User: The target is ThiS from Filimonas, a sulfur carrier in thiamine biosynthesis, and the binder is an antibody Fv.

Target sequence: MQVQINHQSFSLPEGQPASVTQLLQQAGFTGQTGIALAVNNKVVPRHLWPFHLLQQGDSITLISATQGG

Starting Fv: VH: EVQLVESGAEVKKPGASVKVSCKASGYTFTDYVIHWVRQAPGQRLEWMGWIYPENGNTKYSQKFQDRVTITRDTSASTAYMELSSLRSEDTAIYYCAREDYDDSYDDPFSINGMLAYWGQGTLVTVSS VL: QSALTQPASVSGSPGQSITISCTGTSSDFGGGYYISWFQQHPGKAPKLMLYDVSNRPSGVSSRFSGSKSGNTASLTISGLQAEDEADYYCSSLSINATYVFGGGTKLTVL

Predicted complex (target, then binder):
Amino acid sequence: MQVQINHQSFSLPEGQPASVTQLLQQAGFTGQTGIALAVNNKVVPRHLWPFHLLQQGDSITLISATQGG
Amino acid sequence: EVQLVESGAEVKKPGASVKVSCKASGYTFTDYVIHWVRQAPGQRLEWMGWIYPENGNTKYSQKFQDRVTITRDTSASTAYMELSSLRSEDTAIYYCAREDYDDSYDDPFSINGMLAYWGQGTLVTVSS
Amino acid sequence: QSALTQPASVSGSPGQSITISCTGTSSDFGGGYYISWFQQHPGKAPKLMLYDVSNRPSGVSSRFSGSKSGNTASLTISGLQAEDEADYYCSSLSINATYVFGGGTKLTVL
């Protein structure tokens, strides 16, 4: 399965839908704080990342916030 | 106050289906995942699946995936669990529960696993 | 899938401390897994007592504490009271957002 992160292609394993949390783990964002995220231009709140299942061709926008606002 | 109110008890025959409702109030329904968990008499809790009401995404336990369907009606702030091809071993209390979260964490791998709000449970009895 | 392993029962006297264990595989407790504990009195829905191993929700007594070592999580109840008599379940939430529950432990306060 292919998605885009900030306009760069990223491949996820086939077989099972992956969540936003799994994408971030595989893309190496482990331990980073202050990240905001949108999927197809819709913000996904952090507590819903484990439950937001990605689809083929989804466009993910990552924004690093140095402060919470 | 956050409340989850489930539909009343059901008596069904083997081979039938049952649909249990879970009406949410006191919060924005589409912002929180609803899980379904059942408990047969004297048995452990069994996770059945969840729904993310904003988009209707679901995930089912491997045990139930062939027979369970979880849906929602966002205009009614209500989640539903339907179990088909009922057997006597499906006699159980069926709970809905809301996934909550700890706001103090700012780590993409921080806390989920806060089933803090539960419905009162719906007894489904399957007998001939 | 598999259930987490808990003792079927434990008992203690008022004022004592007891510990309930919850053992899984490395796939149940490996990175990205979240351990919770629930108390259930007869005829009632489960009540969340601990989340993420050791965190207490608001309103839960500090007599309830939790820890984890390897593939075993523990719930410790200090200063046992009659009202602590209940069933206790552990759970694990995977990174894939799937839950597994333990078989449950019946706590008797003698």
């Amino acid at each position: 399965m292919q998605v885009q992160i900030n306009h760069q292609s990223f491949s996820l394993p086939e077989g099972q839908p992956a969540s936003v949390t799994q994408l971030l783990q595989q893309a190496g964002f482990t331990g980073q704080t202050g990240i905001a995220l949108a999927v197809n231009n819709k913000v996904v709140p952090r507590h819903l990342w484990p439950f937001h299942l990605l689809q083929q061709g989804d466009s993910i926008t990552l924004i690093s916030a140095t402060q919470g606002g | 106050e956050v409340q989850l109110v489930e539909s009343g008890a059901e008596v069904k025959k083997p081979g039938a289906s049952v649909k249990v409702s879970c009406k949410a109030s006191g919060y924005t329904f589409t912002d929180y995942v609803i899980h379904w968990v059942r408990q047969a008499p004297g048995q452990r809790l069994e996770w059945m699946g969840w729904i993310y009401p904003e988009n209707g995404n679901t995930k089912y336990s491997q045990k139930f995936q062939d027979r369970v369907t979880i849906t929602r009606d966002t205009s009614a702030s209500t989640a539903y669990m339907e179990l088909s091809s009922l057997r006597s071993e499906d006699t159980a209390i069926y709970y809905c529960a809301r996934e909550d979260y700890d706001d103090s964490y700012d780590d993409p791998f921080s806390i989920n696993g806060m089933l803090a709000y539960w419905g009162q449970g719906t007894l489904v009895t399957v007998s001939s | 899938q598999s259930a987490l392993t808990q003792p079927a029962s434990v008992s203690g006297s008022p004022g004592q401390s007891i510990t309930i264990s919850c053992t899984g595989t490395s796939s149940d407790f490996g990175g990205g897994y979240y351990i919770s504990w629930f108390q259930q009195h007869p005829g009632k829905a489960p009540k969340l007592m601990l989340y993420d191993v050791s965190n207490r929700p608001s309103g839960v007594s500090s007599r309830f504490s939790g820890s984890k070592s390897g593939n075993t999580a523990s719930l410790t109840i200090s200063g046992l009271q009659a009202e602590d008599e209940a069933d206790y379940y552990c759970s694990s939430l995977s990174i894939n957002a799937t839950y597994v529950f333990g078989g449950g432990t019946k706590l008797t306060v003698l």

Where does it sit?

Reply: On the target's helical stretches around T21–Q25 and R46–F51, plus neighbouring loops. Heavy-chain V33, W50, Y52 and E99 gather around target F51, while CDR-H3 reaches H47, W49 and Q25. Light-chain CDR-L3 meets Q22, Q25 and F51. Numbering is sequential along each chain. All structures and effects on binding here come from prediction, not from laboratory measurement. Each variant is compared with the parent, the best design so far.

User: What does heavy-chain Y52L do?

Reply: It is predicted to be helpful and becomes the parent. This CDR-H2 tyrosine lies against target L48, F51 and H52. Leucine gives up H52 but keeps the two hydrophobic partners, which may suit a compact nonpolar side chain better.

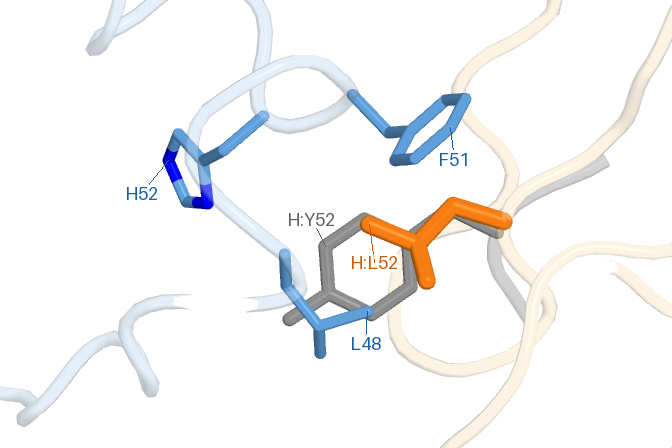
Heavy-chain Y52L beside target L48, F51 and H52, with the old side chain gray, the new one orange and the target blue. Here and below, any dashes link polar atoms that lie close in one sampled model; the description keeps to bonds found in a majority of the models.

User: And heavy-chain W50M?

Reply: It ranks far worse. Tryptophan covers target F51 and L53, whereas methionine yields no reliable pose. A thin, flexible chain probably cannot replace that broad ring.

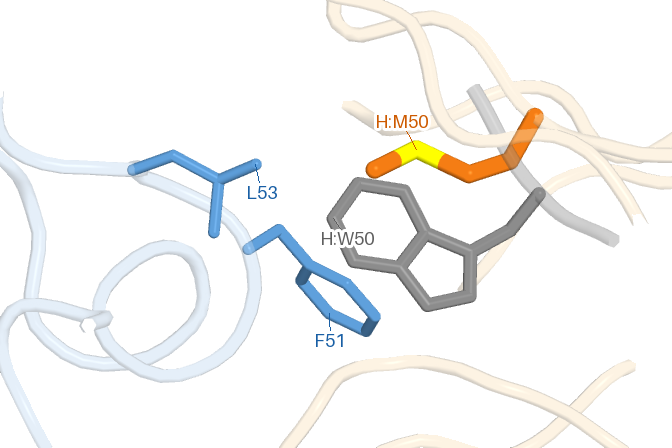
Heavy-chain W50M with target F51 and L53.

User: What about heavy-chain Y101E/Y105D/P108Y in CDR-H3?

Reply: The variant scores below the parent. Neither new acid holds on to the target, so the tyrosines' contacts with H47 and, faintly, R46 vanish. Y108 only brushes I35, R46 and W49, where proline rests on W49. Lost packing is a plausible cause, though no swap is isolated.

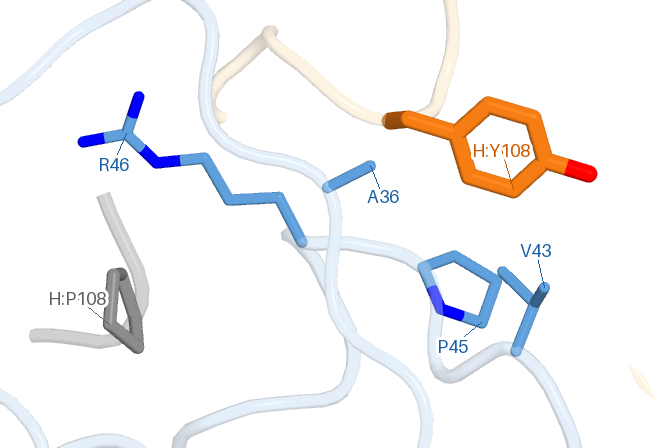
Heavy-chain P108Y near target A36, V43, P45 and R46, with the old binder laid onto the new pose.

User: Heavy-chain N57K/Y101F/D107E?

Reply: Together they are predicted to be harmless, with no gain, so the parent stays. Lysine drops asparagine's hydrogen bond to the backbone of target L53, phenylalanine still meets H47, and E107 gains a backbone hydrogen bond with R46. Gains and losses may cancel.

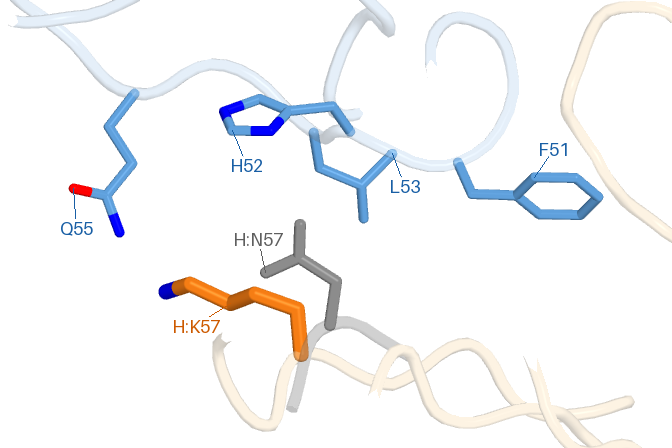
Heavy-chain N57K near target F51, H52, L53 and Q55.

User: How does heavy-chain V33M/Y105W/F109Q fare?

Reply: The modelled interaction gets much weaker, and the pose shifts. M33 reaches target L48 as well as F51, and W105 finds G34 and A65. However, glutamine abandons phenylalanine's patch of L24, Q25, F29 and T30. That loss looks costly, but the other swaps may share the blame.

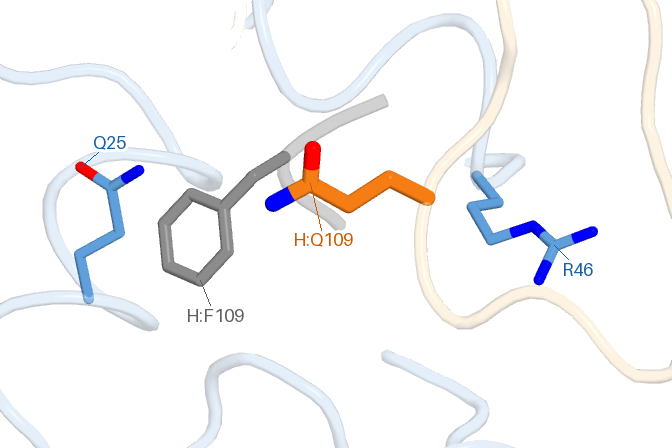
Heavy-chain F109Q near target Q25 and R46, with the old binder laid onto the new pose.

User: Heavy-chain D102N?

Reply: It ranks level with the parent and is not kept. Neither residue has a lasting target contact, which probably explains why removing this CDR-H3 charge matters little.

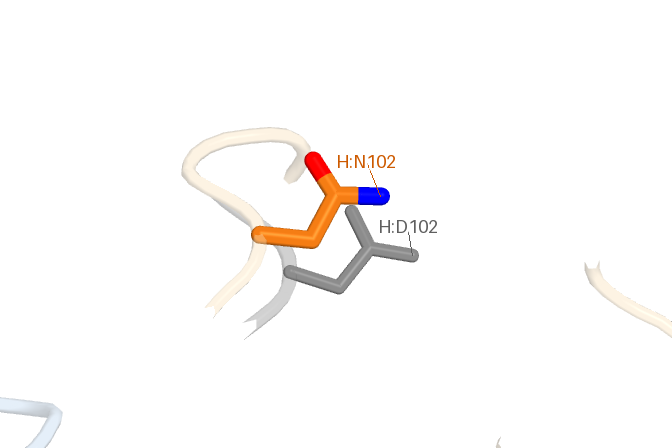
Heavy-chain D102N, with no target residue close enough to draw.

User: Next door, heavy-chain Y101H?

Reply: This is predicted to be harmless, and the parent stands. Histidine lies against target H47 just as tyrosine and phenylalanine do, suggesting that several flat rings can serve here.

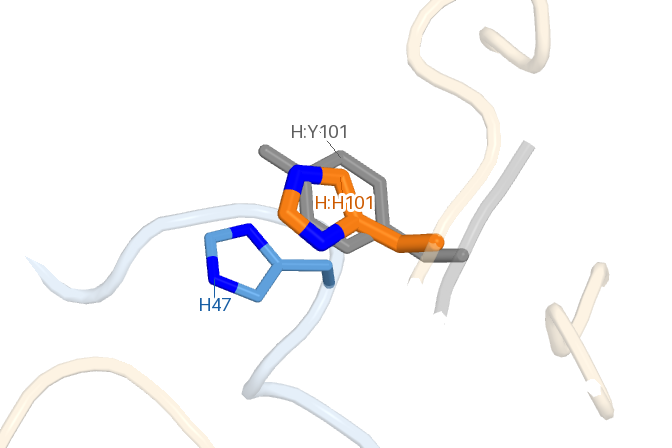
Heavy-chain Y101H beside target H47.

User: What happens with heavy-chain V33I/N57M/Y105Q?

Reply: It scores far below the parent. Isoleucine still meets target F51, methionine loses the hydrogen bond to L53's backbone, and glutamine gives up a faint touch on R46. That bond also disappears in the harmless N57K variant, so these contacts don't readily explain the drop.

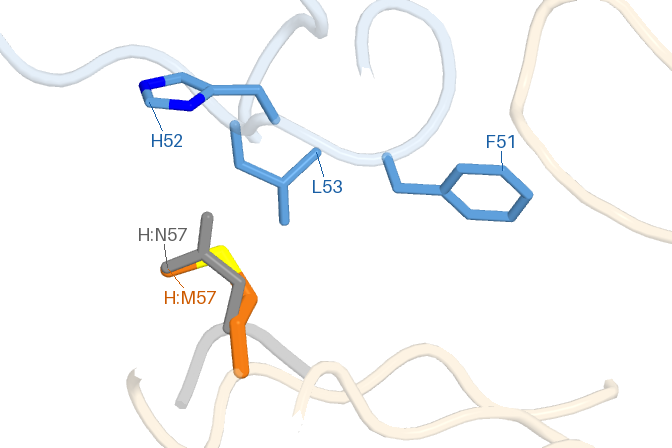
Heavy-chain N57M near target F51, H52 and L53.

User: Heavy-chain V33Y/Y101K/D107E?

Reply: The combination is predicted to be very harmful and has no dependable pose. D107E is tolerated in an earlier variant, so suspicion falls on tyrosine crowding valine's place against target F51, or lysine replacing the ring at H47.

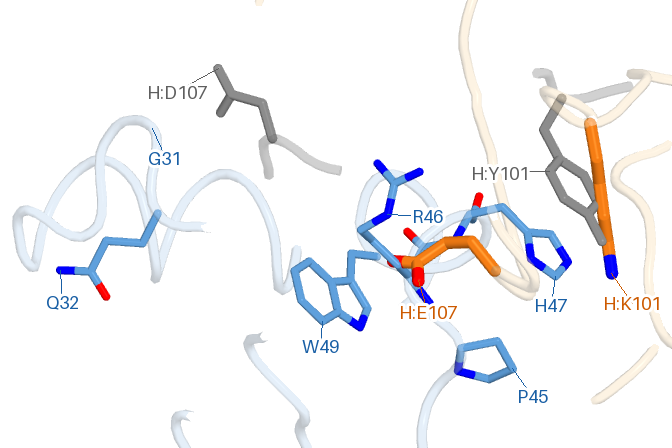
Heavy-chain D107E and Y101K near target G31, Q32, P45, R46, H47 and W49, with the variant laid onto the parent's pose.

User: And heavy-chain V33W alone?

Reply: It ranks far worse, again without a trustworthy pose. Valine in CDR-H1 sits directly against target F51, and there is probably no room for tryptophan.

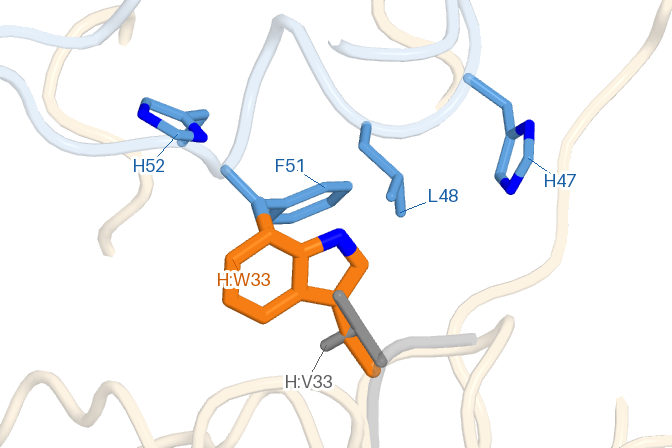
Heavy-chain V33W near target H47, L48, F51 and H52.

User: What about heavy-chain Y101M/D106I with light-chain A97F?

Reply: The modelled interaction gets much weaker. In the parent these positions touch target H47, T33 and F51 respectively, but the variant has no convincing placement. Phenylalanine may overfill alanine's spot beside F51, though any of the swaps could be responsible.

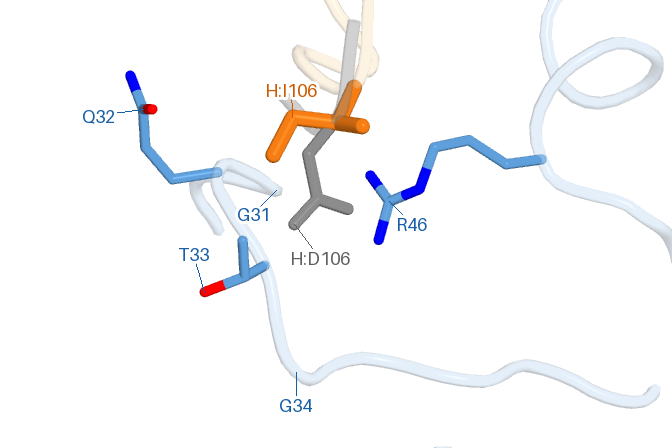
Heavy-chain D106I near target G31, Q32, T33, G34 and R46.

User: Heavy-chain V33E?

Reply: This scores far below the parent. Glutamate still touches target F51, while heavy-chain N57 loses its bond to L53. Putting a charge against a hydrophobic ring likely costs more than the contact returns.

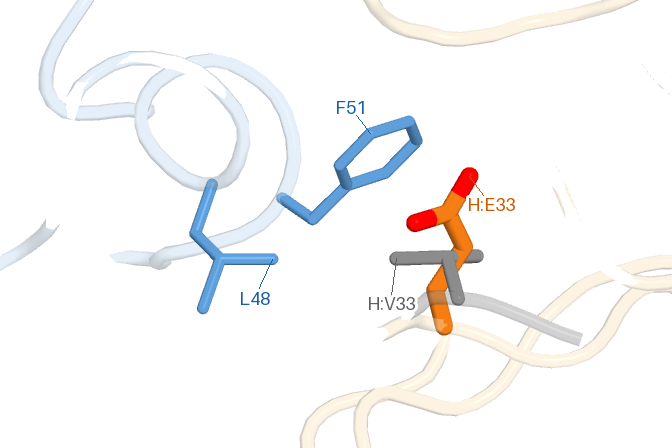
Heavy-chain V33E beside target L48 and F51.

User: One position back, heavy-chain Y32M?

Reply: It ranks better and becomes the parent. Tyrosine has no persistent contact, and methionine only grazes target H47, so the benefit may be indirect. CDR-H3 changes its contacts: D103 forms a salt bridge with target R46, S110 hydrogen-bonds to H47's backbone, and F109 takes over W49 from P108.

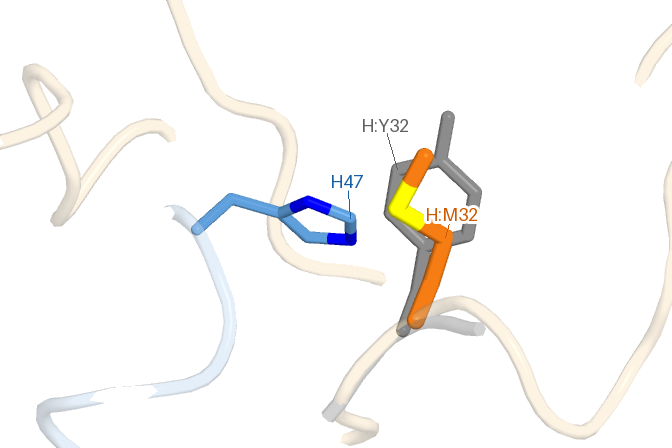
Heavy-chain Y32M beside target H47.

User: From there, heavy-chain M32L/D103W/N112Q?

Reply: These are predicted to be very harmful together. Leucine skims target H47 much as methionine does. Tryptophan trades the R46 salt bridge for packing on H47, and glutamine loses asparagine's hydrogen bond to H47's backbone. The pose moves, perhaps because those polar links help position the loop.

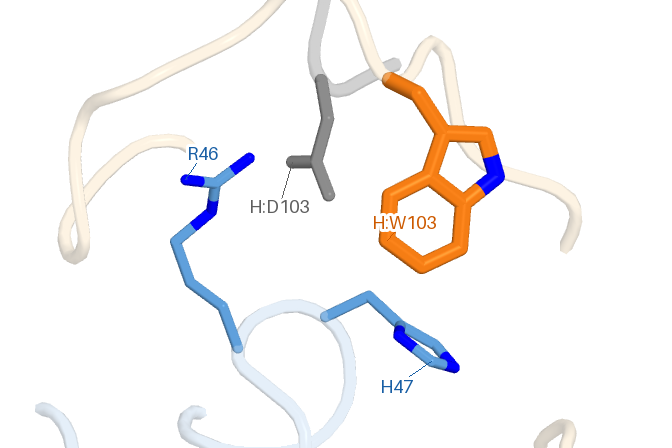
Heavy-chain D103W with target R46 and H47.

User: Heavy-chain V33A/D103T with light-chain L93F?

Reply: The variant ranks far worse, with a shifted pose. Alanine no longer reaches target F51, threonine leaves R46 for K42 and V43, and phenylalanine lands on H47 where leucine only skirts F51. Weaker packing around F51 may contribute, but the swaps cannot be separated.

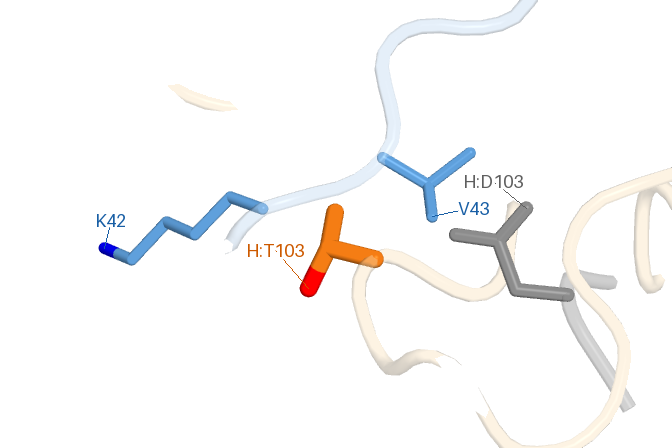
Heavy-chain D103T near target K42 and V43, with the old binder laid onto the new pose.

User: What does heavy-chain E99N do?

Reply: The modelled interaction gets much weaker. Glutamate, at the base of CDR-H3, rests against target F51, which the shorter asparagine scarcely reaches. The pose shifts, and heavy-chain L52 also loses F51, although I111 and M114 find new contacts. Glutamate's length or charge may hold this arrangement together.

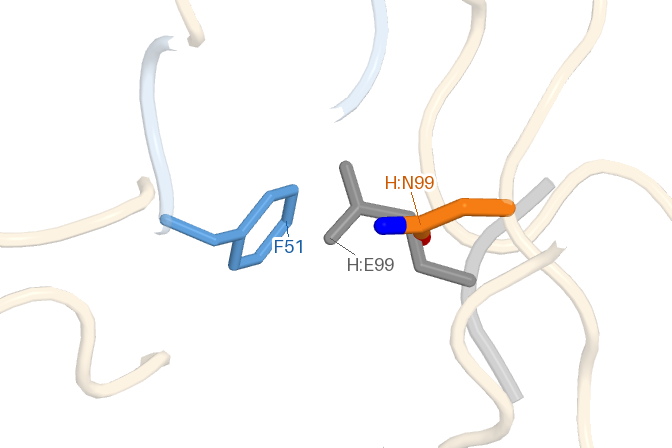
Heavy-chain E99N beside target F51.

User: Heavy-chain T58V/Y101P/N112D?

Reply: It scores far below the parent. Position 58 still brushes target L53, and proline still meets H47, but aspartate loses the bond to H47's backbone. Aspartate lacks asparagine's side-chain hydrogen-bond donor, and proline could distort the loop, so either might matter.

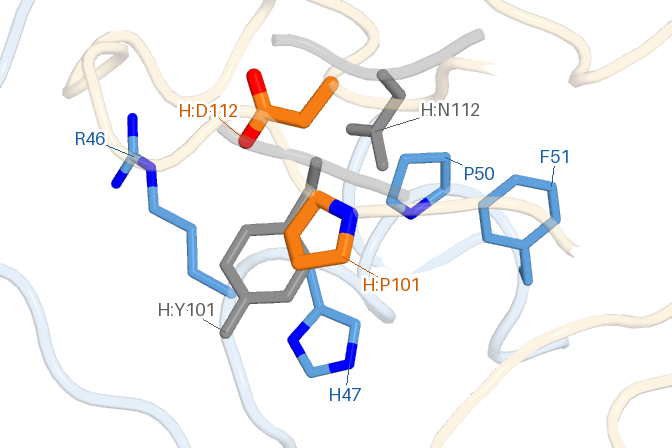
Heavy-chain N112D and Y101P near target R46, H47, P50 and F51.

User: And heavy-chain P108I with light-chain G32Y/L93N?

Reply: This is predicted to be helpful and is carried forward. Where proline touches target G31, isoleucine nestles among L24, Q25, F29, T30 and W49. Light-chain Y32 adds a faint contact with Q25 and T30, while N93 gives up leucine's graze of F51. Heavy-chain D103 loses its salt bridge to R46. Isoleucine filling a largely hydrophobic patch is an appealing explanation, but it is never tested alone.

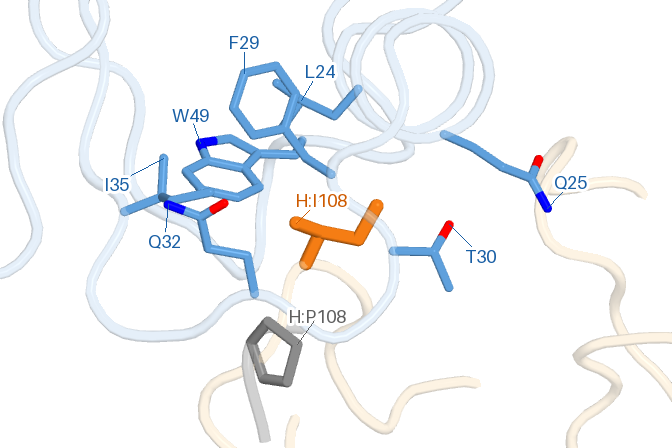
Heavy-chain P108I among target L24, Q25, F29, T30, Q32, I35 and W49.

User: Which design comes out best overall?

Reply: That one, carrying heavy-chain Y32M/Y52L/P108I and light-chain G32Y/L93N. It ranks far better than the start, and its interface is predicted with confidence.

Final Fv: VH: EVQLVESGAEVKKPGASVKVSCKASGYTFTDMVIHWVRQAPGQRLEWMGWILPENGNTKYSQKFQDRVTITRDTSASTAYMELSSLRSEDTAIYYCAREDYDDSYDDIFSINGMLAYWGQGTLVTVSS VL: QSALTQPASVSGSPGQSITISCTGTSSDFGGYYYISWFQQHPGKAPKLMLYDVSNRPSGVSSRFSGSKSGNTASLTISGLQAEDEADYYCSSNSINATYVFGGGTKLTVL

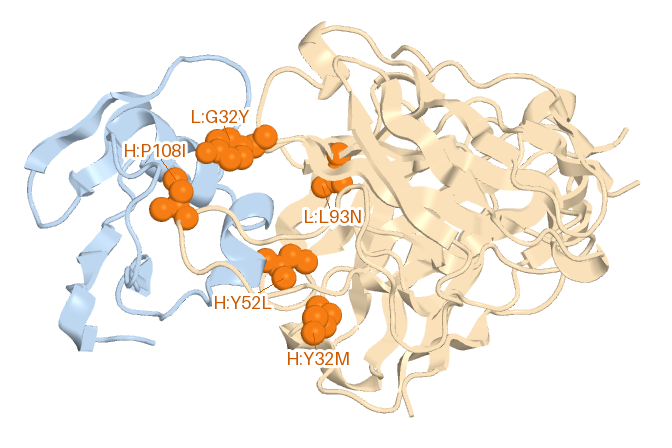
The final complex, with the target pale blue, the binder pale orange and side chains that differ from the start as orange spheres.

User: So what does this target want from a binder?

Reply: The predictions favor a close-fitting enclosure for target F51: small, nonpolar valine at heavy-chain 33, broad tryptophan at 50, leucine at 52 and glutamate at 99, with alanine at light-chain 97.

They also favor hydrophobic cover from heavy-chain I108 and F109 across the patch spanning target T21, L24, Q25, F29, T30 and W49. Target H47 accepts an aromatic ring at heavy-chain 101, with methionine preferred over tyrosine nearby at 32. Polar contacts complete the modelled interface: heavy-chain E54 pairs with target K42, D31 hydrogen-bonds with H47, Y105 and D107 with R46, and light-chain N96 with Q22.

The clearest things to avoid are bulk or charge at heavy-chain 33, methionine for W50 and asparagine for E99. Replacing heavy-chain F109 or N112, or enlarging light-chain A97, also looks risky, though that evidence comes only from combined swaps.